# Nanobody replacements against a HEPN domain protein

The target is the MAE-28990/MAE-18760-like HEPN domain-containing protein from Pseudomonadota.

Target sequence: MRFTSELMLATRELARVRADIAHADTAVISPSSPVQERGAAVRASAYVWLAALLERIIRDSLQATLREITQLAVPVRDLRFSLFSLLCDAEFASIADRSRSSSWEQKIAMFLRTAEAKPALLAENILPLDGRTIRGEHLDTIWLVLGLNAPSVPSPLHRIALKDLADGRNEIAHGHIDPVTFGRSKATNDMLGIAKRVDEVILHLLGSLDAYVDEKQYTR

Starting nanobody, numbered sequentially along the chain: DVQLVESGGGLVQPGGSLRLSCAASGFTFSDYSMGWFRQAPGKEREFIGAIRWSGGTTYYADSEQGRFTISRDNSKNTLYLQMNSLRPEDTAVYYCAKARSKLFVFFYDGGYDYWGQGTLVTVSS

In silico complex, binder last:
């Protein structure tokens, strides 16, 4: 069954994050106490952990998807055209550096490649997320490249949650805000809500990629 | 020969409650997540919510949280939708649907491969 390891990882890590958030909420003492500051720090660190989990699941599931498609030995000419962006990524990146005359030869060669009968070799690591924290627009790009027949996120509220997660993670991880100060601004319900949205985004992603392969959406 | 048959629809006054049932056959019910959708006259089909194959986890459209409860009984191959505090806007044909893949949950109609014929719910003042 596809994505068993990703589903198990997500289930385990989300359960841990939820438990940590709930446990940190069990002591009601002065806001300045060491216990309250530790709770605020836990809420802040949950942003970093949830962002890392989401990135890990996206990377691992995309790599597994591209590996499976490559192993099916699909002729290049049968691939959905949007996947050509993956096949020729290095060629596209280099085309602006060429002389005008040699760029014509490169352009023609790239288009002729779309008709090849040989099996496509989809590099598993070719969809780098540029190292930036995941947002809805990164999922939009993934959906566009793969040609998925589903929405990239379950709802507009999921997009808002991903933006909040990415913004908070960046503020904390880059030292723009003290984690205790950041965490004091967050209620337990806010944190559980973000974890719920991340859970739903992960399930949506894995289910959409499973359908993508089962329905051969990678073909034209 | 997968079949899904909804029942329990009818006419109800605003503020009332209804419990819809979906009898499933032709597949291993306990292997699949299930969804509820509705379609009001002149509108597109709308996701209401879903329940995982084990019955332990439910998901609801943001607009429906709190009034509707999805449950399942894997021993009876039956899916349920409890609807409370009904409003005229809830008037629609209600559909149950089977997830296309084992163990996955979908938040849109394309993730479901078999559908019931629907049961009409009319909420009229």
């Amino acid at each position: 069954m596809r994505f068993t390891s990703e589903l198990m990882l997500a289930t385990r890590e989300l359960a841990r994050v939820r438990a940590d958030i709930a446990h940190a909420d069990t002591a009601v003492i002065s806001p300045s106490s060491p216990v309250q500051e530790r709770g605020a720090a836990v809420r802040a660190s949950a942003y970093v952990w949830l962002a890392a989990l989401l990135e890990r699941i996206i990377r691992d599931s995309l790599q597994a998807t591209l590996r499976e498609i490559t192993q099916l030995a699909v002729p290049v000419r049968d691939l959905r055209f949007s996947l050509f962006s993956l096949l020729c990524d290095a060629e596209f990146a280099s085309i602006a550096d060429r002389s005008r005359s040699s760029s014509w030869e490169q352009k023609i060669a790239m288009f002729l490649r779309t008709a090849e009968a040989k099996p496509a070799l989809l590099a598993e690591n070719i969809l780098p997320l540029d190292g930036r924290t995941i947002r809805g627009e990164h999922l939009d790009t993934i959906w566009l490249v793969l040609g998925l027949n589903a929405p990239s996120v379950p709802s507009p509220l999921h997009r808002i949650a991903l933006k909040d997660l990415a913004d908070g993670r960046n503020e904390i991880a880059h030292g723009h805000i003290d984690p205790v100060t950041f965490g004091r601004s967050k209620a337990t319900n806010d944190m559980l809500g973000i974890a719920k949205r991340v859970d739903e985004v992960i399930l949506h992603l894995l289910g959409s990629l499973d359908a993508y392969v089962d329905e051969k959406q990678y073909t034209r | 020969d997968v079949q899904l048959v909804e029942s329990g629809g009818g006419l109800v006054q605003p503020g009332g409650s209804l419990r819809l049932s979906c009898a499933a056959s032709g597949f291993t019910f306990s292997d699949y997540s299930m969804g509820w959708f509705r379609q009001a006259p002149g509108k597109e089909r709308e996701f209401i919510g879903a329940i995982r194959w084990s019955g332990g986890t439910t998901y609801y459209a943001d607009s429906e949280q709190g009034r509707f409860t999805i449950s399942r009984d894997n021993s009876k191959n039956t899916l349920y939708l409890q609807m409370n505090s009904l409003r005229p806007e809830d008037t629609a044909v209600y559909y149950c649907a089977k997830a296309r893949s084992k163990l996955f949950v979908f938040f849109y109609d394309g993730g479901y491969d078999y559908w019931g014929q629907g049961t009409l719910v009319t909420v009229s003042s």

All structures and binding effects described here are computed, not measured.

## Round 1

Q: Phe104, in the binder's CDR3 loop, rests against target Leu7, Leu206, Gly207 and Asp210. Does serine in place of Phe104 favour or disfavour complex formation?

A: It is predicted to disfavour it, so the starting design remains the incumbent. No reliable binding pose emerges. Small, polar serine probably leaves this largely hydrophobic patch uncovered.

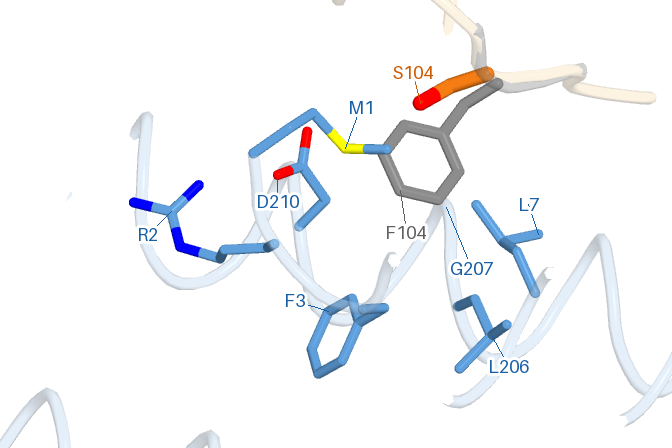
Serine (orange) in place of Phe104 (gray), overlaid on the earlier pose, with target Leu7, Leu206, Gly207 and Asp210 in blue. Throughout, dashed lines are the polar contacts of just the one model drawn; the text follows the consensus of the predictions, so the two can differ.

## Round 2

Q: CDR3's Tyr108 touches target Ala150, Pro151 and His204. With arginine in place of Tyr108, which way does binding move?

A: Downward, by prediction, and the incumbent stays. The variant cannot be placed with confidence. A flat ring may suit the target's proline and histidine better than a flexible, charged chain.

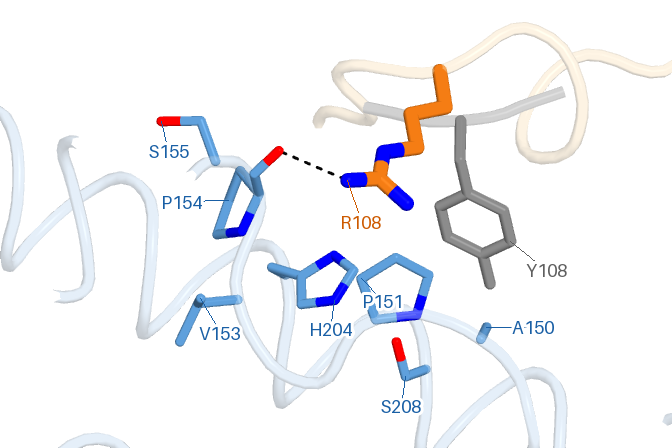
Arginine in place of Tyr108, near target Ala150, Pro151 and His204.

## Round 3

Q: CDR3's Phe107 lies against target Pro154, Glu200 and His204. Should arginine in place of Phe107 be avoided?

A: Yes, predicted binding drops, so Phe107 stays. The pose is uncertain. Arginine could in principle pair with target Glu200, but the ring's packing seems to matter more.

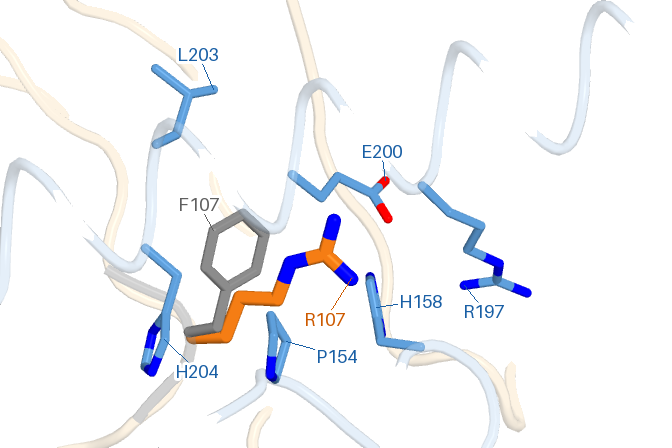
Arginine in place of Phe107, overlaid on the earlier pose beside target Pro154, Glu200 and His204.

## Round 4

Q: CDR3's Ser101 hydrogen-bonds to target Asp210. Would tyrosine in place of Ser101 be an upgrade?

A: No, it is a predicted downgrade and is set aside. There is no dependable pose to inspect, but tyrosine may be too bulky so close to the target helix.

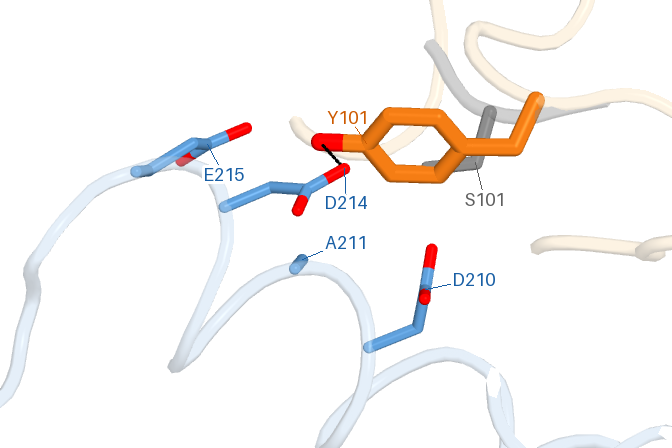
Tyrosine in place of Ser101, near target Asp210, Ala211 and Asp214.

## Round 5

Q: Tyr59, in the binder's CDR2, contacts target Glu200 and Leu203. Does alanine in place of Tyr59 weaken binding?

A: Yes, in the prediction, and the incumbent holds. No clear docking arrangement appears. Alanine is presumably too short to reach the helix surface that the ring covers.

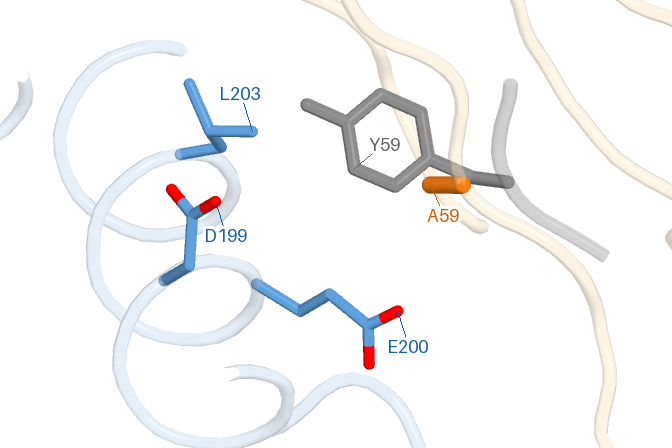
Alanine in place of Tyr59, near target Asp199, Glu200 and Leu203.

## Round 6

Q: In CDR3, Val105 grazes target Leu203, Phe106 covers target Gly207, and Phe107 meets target Pro154, Glu200 and His204. Tyrosine in place of Val105, glycine in place of Phe106 and arginine in place of Phe107: good idea or bad?

A: Bad for predicted binding, so none is kept. The pose is unresolved. Arginine at 107 is unfavourable alone and could explain the drop, while the other two replacements cannot be judged separately.

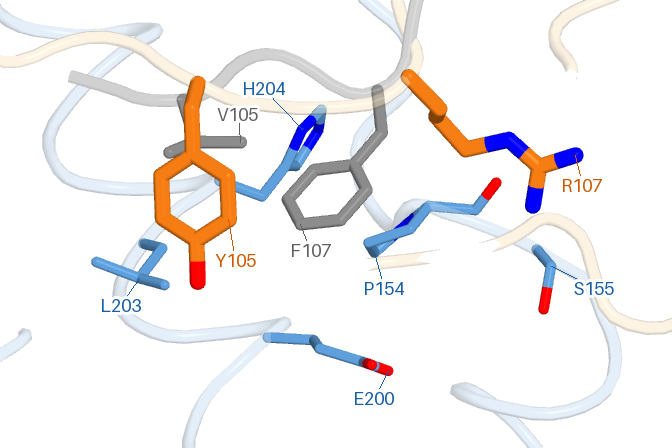
Tyrosine in place of Val105 and arginine in place of Phe107, overlaid on the earlier pose near target Pro154, Glu200 and Leu203.

## Round 7

Q: The binder's Phe106 sits on target Gly207. Is complex formation favoured or disfavoured by aspartate in place of Phe106?

A: Strongly favoured in the prediction, and this variant becomes the incumbent. Asp106 lies against target His204 and hydrogen-bonds to it, suggesting that a short polar partner suits this spot better than a ring.

Elsewhere, target Lys196 gains a backbone hydrogen bond with framework Tyr60 and a salt bridge with framework Asp62. Binder Phe107 trades target His204 for Leu203, while binder Tyr59 and Asp62 lose contact with target Glu200 and Leu157, respectively.

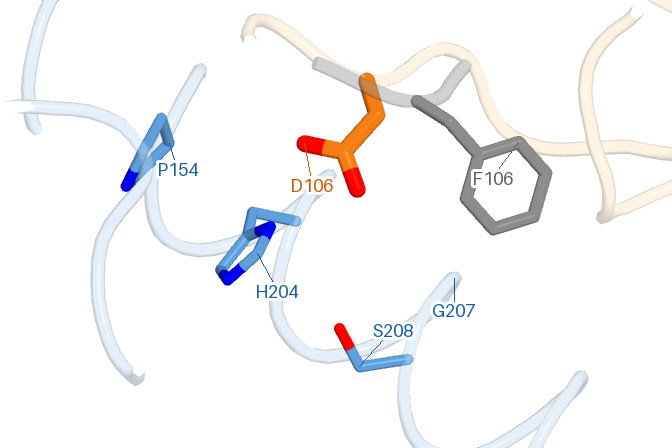
Aspartate in place of Phe106, near target His204 and Gly207.

## Round 8

Q: CDR2's Ser54 has no lasting contact with the target. In which direction, if any, does glutamate in place of Ser54 move binding?

A: Upward: predicted binding improves, and Glu54 joins Asp106 in the incumbent. Glutamate makes no steady contact either, and binder Ser101 loses its hydrogen bond to target Asp210. The contacts do not explain this gain.

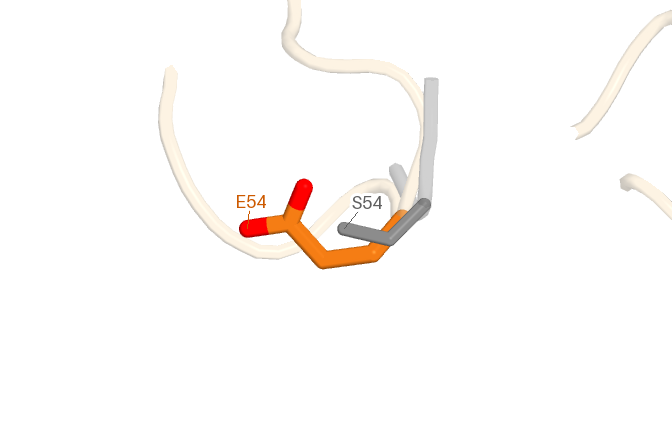
Glutamate in place of Ser54, with no target residue near enough to draw.

## Round 9

Q: CDR1's Asp31 makes no consistent target contact, while in CDR3, Lys102 brushes target Asp210 and Leu103 leans on target Met1. Should threonine in place of Asp31, histidine in place of Lys102 and glycine in place of Leu103 be avoided as a set?

A: No, they boost predicted binding, and all three enter the incumbent. His102 makes a backbone hydrogen bond to target Asp210, Gly103 only skims target Met1, and Thr31 has no steady partner. Binder Trp53 now meets target Met1, and binder Arg100 gains packing against target Ala211 and Glu215. The loop may settle more comfortably, but no single replacement can take the credit.

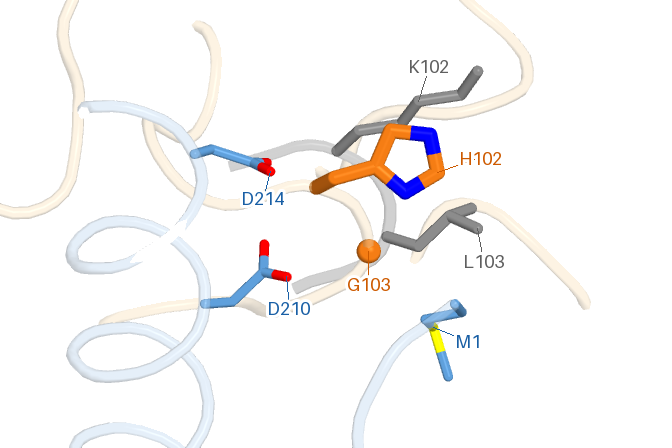
Histidine in place of Lys102 and glycine in place of Leu103, near target Met1, Asp210 and Asp214.

## Round 10

Q: In CDR2, Arg52 lightly touches target Met1 and Leu7, and Tyr59 rests on target Leu203. CDR3's Arg100 contacts target Ala211 and forms a salt bridge with target Glu215. Would serine in place of Arg52, asparagine in place of Tyr59 and leucine in place of Arg100 be an upgrade?

A: No, they make a large predicted downgrade, and the incumbent stands. No trustworthy pose results. Losing both the salt bridge and the ring at 59 is a plausible cause, though the three effects are not separated.

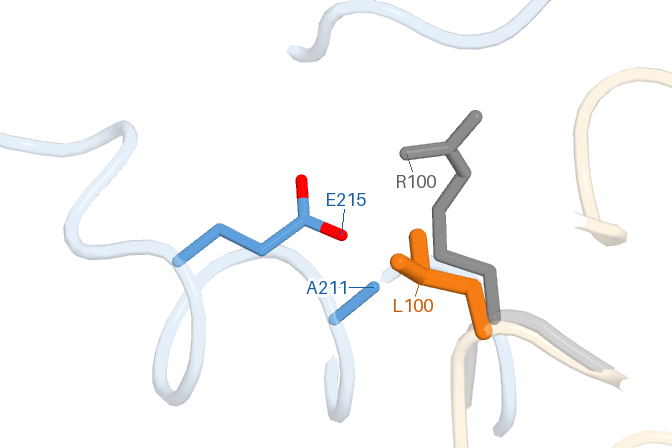
Leucine in place of Arg100, overlaid on the earlier pose beside target Ala211 and Glu215.

## Round 11

Q: The incumbent's Phe104 nestles against target Phe3, Leu206, Gly207 and Asp210. Does proline in place of Phe104 weaken binding?

A: Yes, predicted binding falls sharply, so Phe104 stays. Pro104 touches target Leu203 and Leu206 in a shifted pose. Binder Trp53 leaves target Met1, Ser101 leaves target Gly207, and His102 loses its bond to target Asp210. Proline probably fills less of the patch and may also distort the loop.

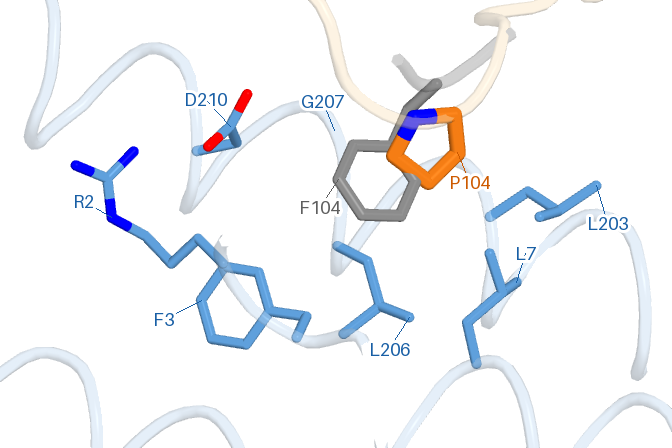
Proline in place of Phe104, near target Phe3, Leu203 and Leu206.

## Round 12

Q: Valine in place of the binder's Phe104, on that same patch around target Phe3 and Leu206: good idea or bad?

A: Bad, with much weaker predicted binding, and the incumbent is unchanged. The variant finds no convincing pose. Taken with serine and proline, valine suggests that the site needs a large ring and that hydrophobicity alone is insufficient.

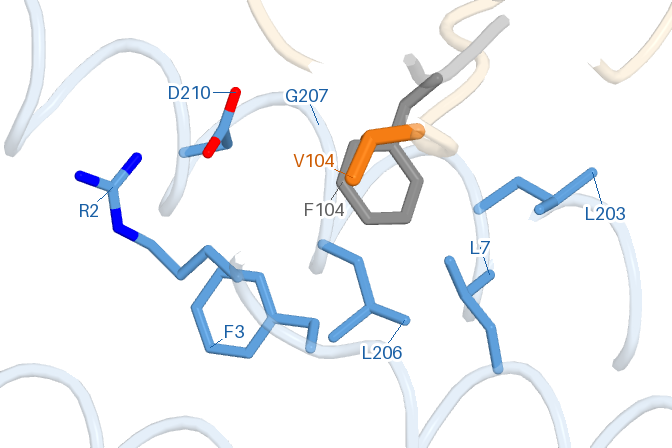
Valine in place of Phe104, near target Phe3, Leu206 and Gly207.

## Round 13

Q: The binder's Asp106 touches and hydrogen-bonds to target His204. Does leucine in place of Asp106 favour or disfavour complex formation?

A: It strongly disfavours it in the prediction, so Asp106 stays. Leu106 contacts target His204 and Gly207, but its side chain cannot hydrogen-bond. Binder Tyr108 gains target Ala150, while Tyr60, Arg100 and Ser101 lose their links to target Lys196, Ala211 and Gly207, respectively. Leucine is roughly aspartate's shape, so polarity is probably what is missing.

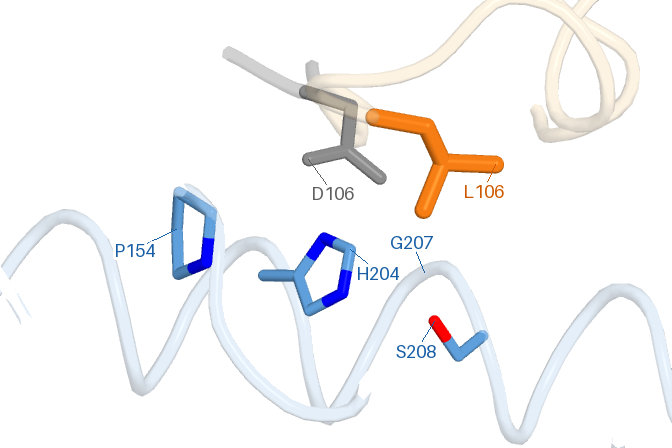
Leucine in place of Asp106, near target His204 and Gly207.

## Round 14

Q: With tyrosine in place of Asp106, the binder's hydrogen-bond partner for target His204, which way does binding go?

A: Steeply downward, as computed, and the incumbent remains. Tyr106 sits on target Gly207, as phenylalanine does, and the pose moves. Binder Asp62 picks up target Ser155 and Leu157, and Phe104 takes over from Trp53 on target Met1, but both framework bonds to target Lys196 vanish. A hydroxyl on a long ring apparently cannot stand in for a compact carboxylate.

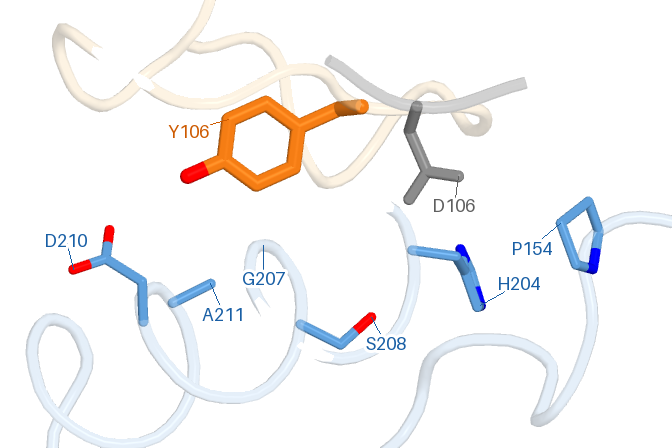
Tyrosine in place of Asp106, near target His204, Gly207 and Asp210.

## The best design

The incumbent from round 9 is the best overall, with predicted binding far better than the start's. Its replacements are Thr31, Glu54, His102, Gly103 and Asp106.

Final sequence: DVQLVESGGGLVQPGGSLRLSCAASGFTFSTYSMGWFRQAPGKEREFIGAIRWEGGTTYYADSEQGRFTISRDNSKNTLYLQMNSLRPEDTAVYYCAKARSHGFVDFYDGGYDYWGQGTLVTVSS

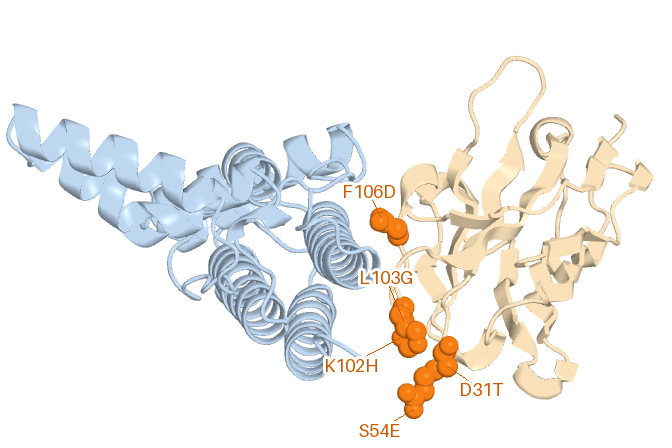
The final complex, with the target pale blue, the binder pale orange and side chains that differ from the start as orange spheres.

## What this target wants

The predictions favour a CDR3 lying along the target helix from Glu200 to Glu215. In the binder, they favour a large aromatic at 104 against target Phe3 and Leu206, rings at 107 and 108 by target Pro154 and Pro151, and aspartate at 106 to hydrogen-bond with target His204.

Around this core, the best model has binder Tyr59 on target Leu203, a small Ser101, and a backbone bond from His102 to target Asp210. Charges pair at either end: binder Arg100 with target Glu215, and binder Asp62 with target Lys196 and Arg197, though neither is tested alone. Glutamate at 54 is favoured for no visible reason, and Thr31, His102 and Gly103 are supported only as a group.

The predictions argue against shrinking binder positions 59 or 104, putting arginine at 107 or 108, placing tyrosine at 101, or giving 106 a hydrophobic or aromatic side chain.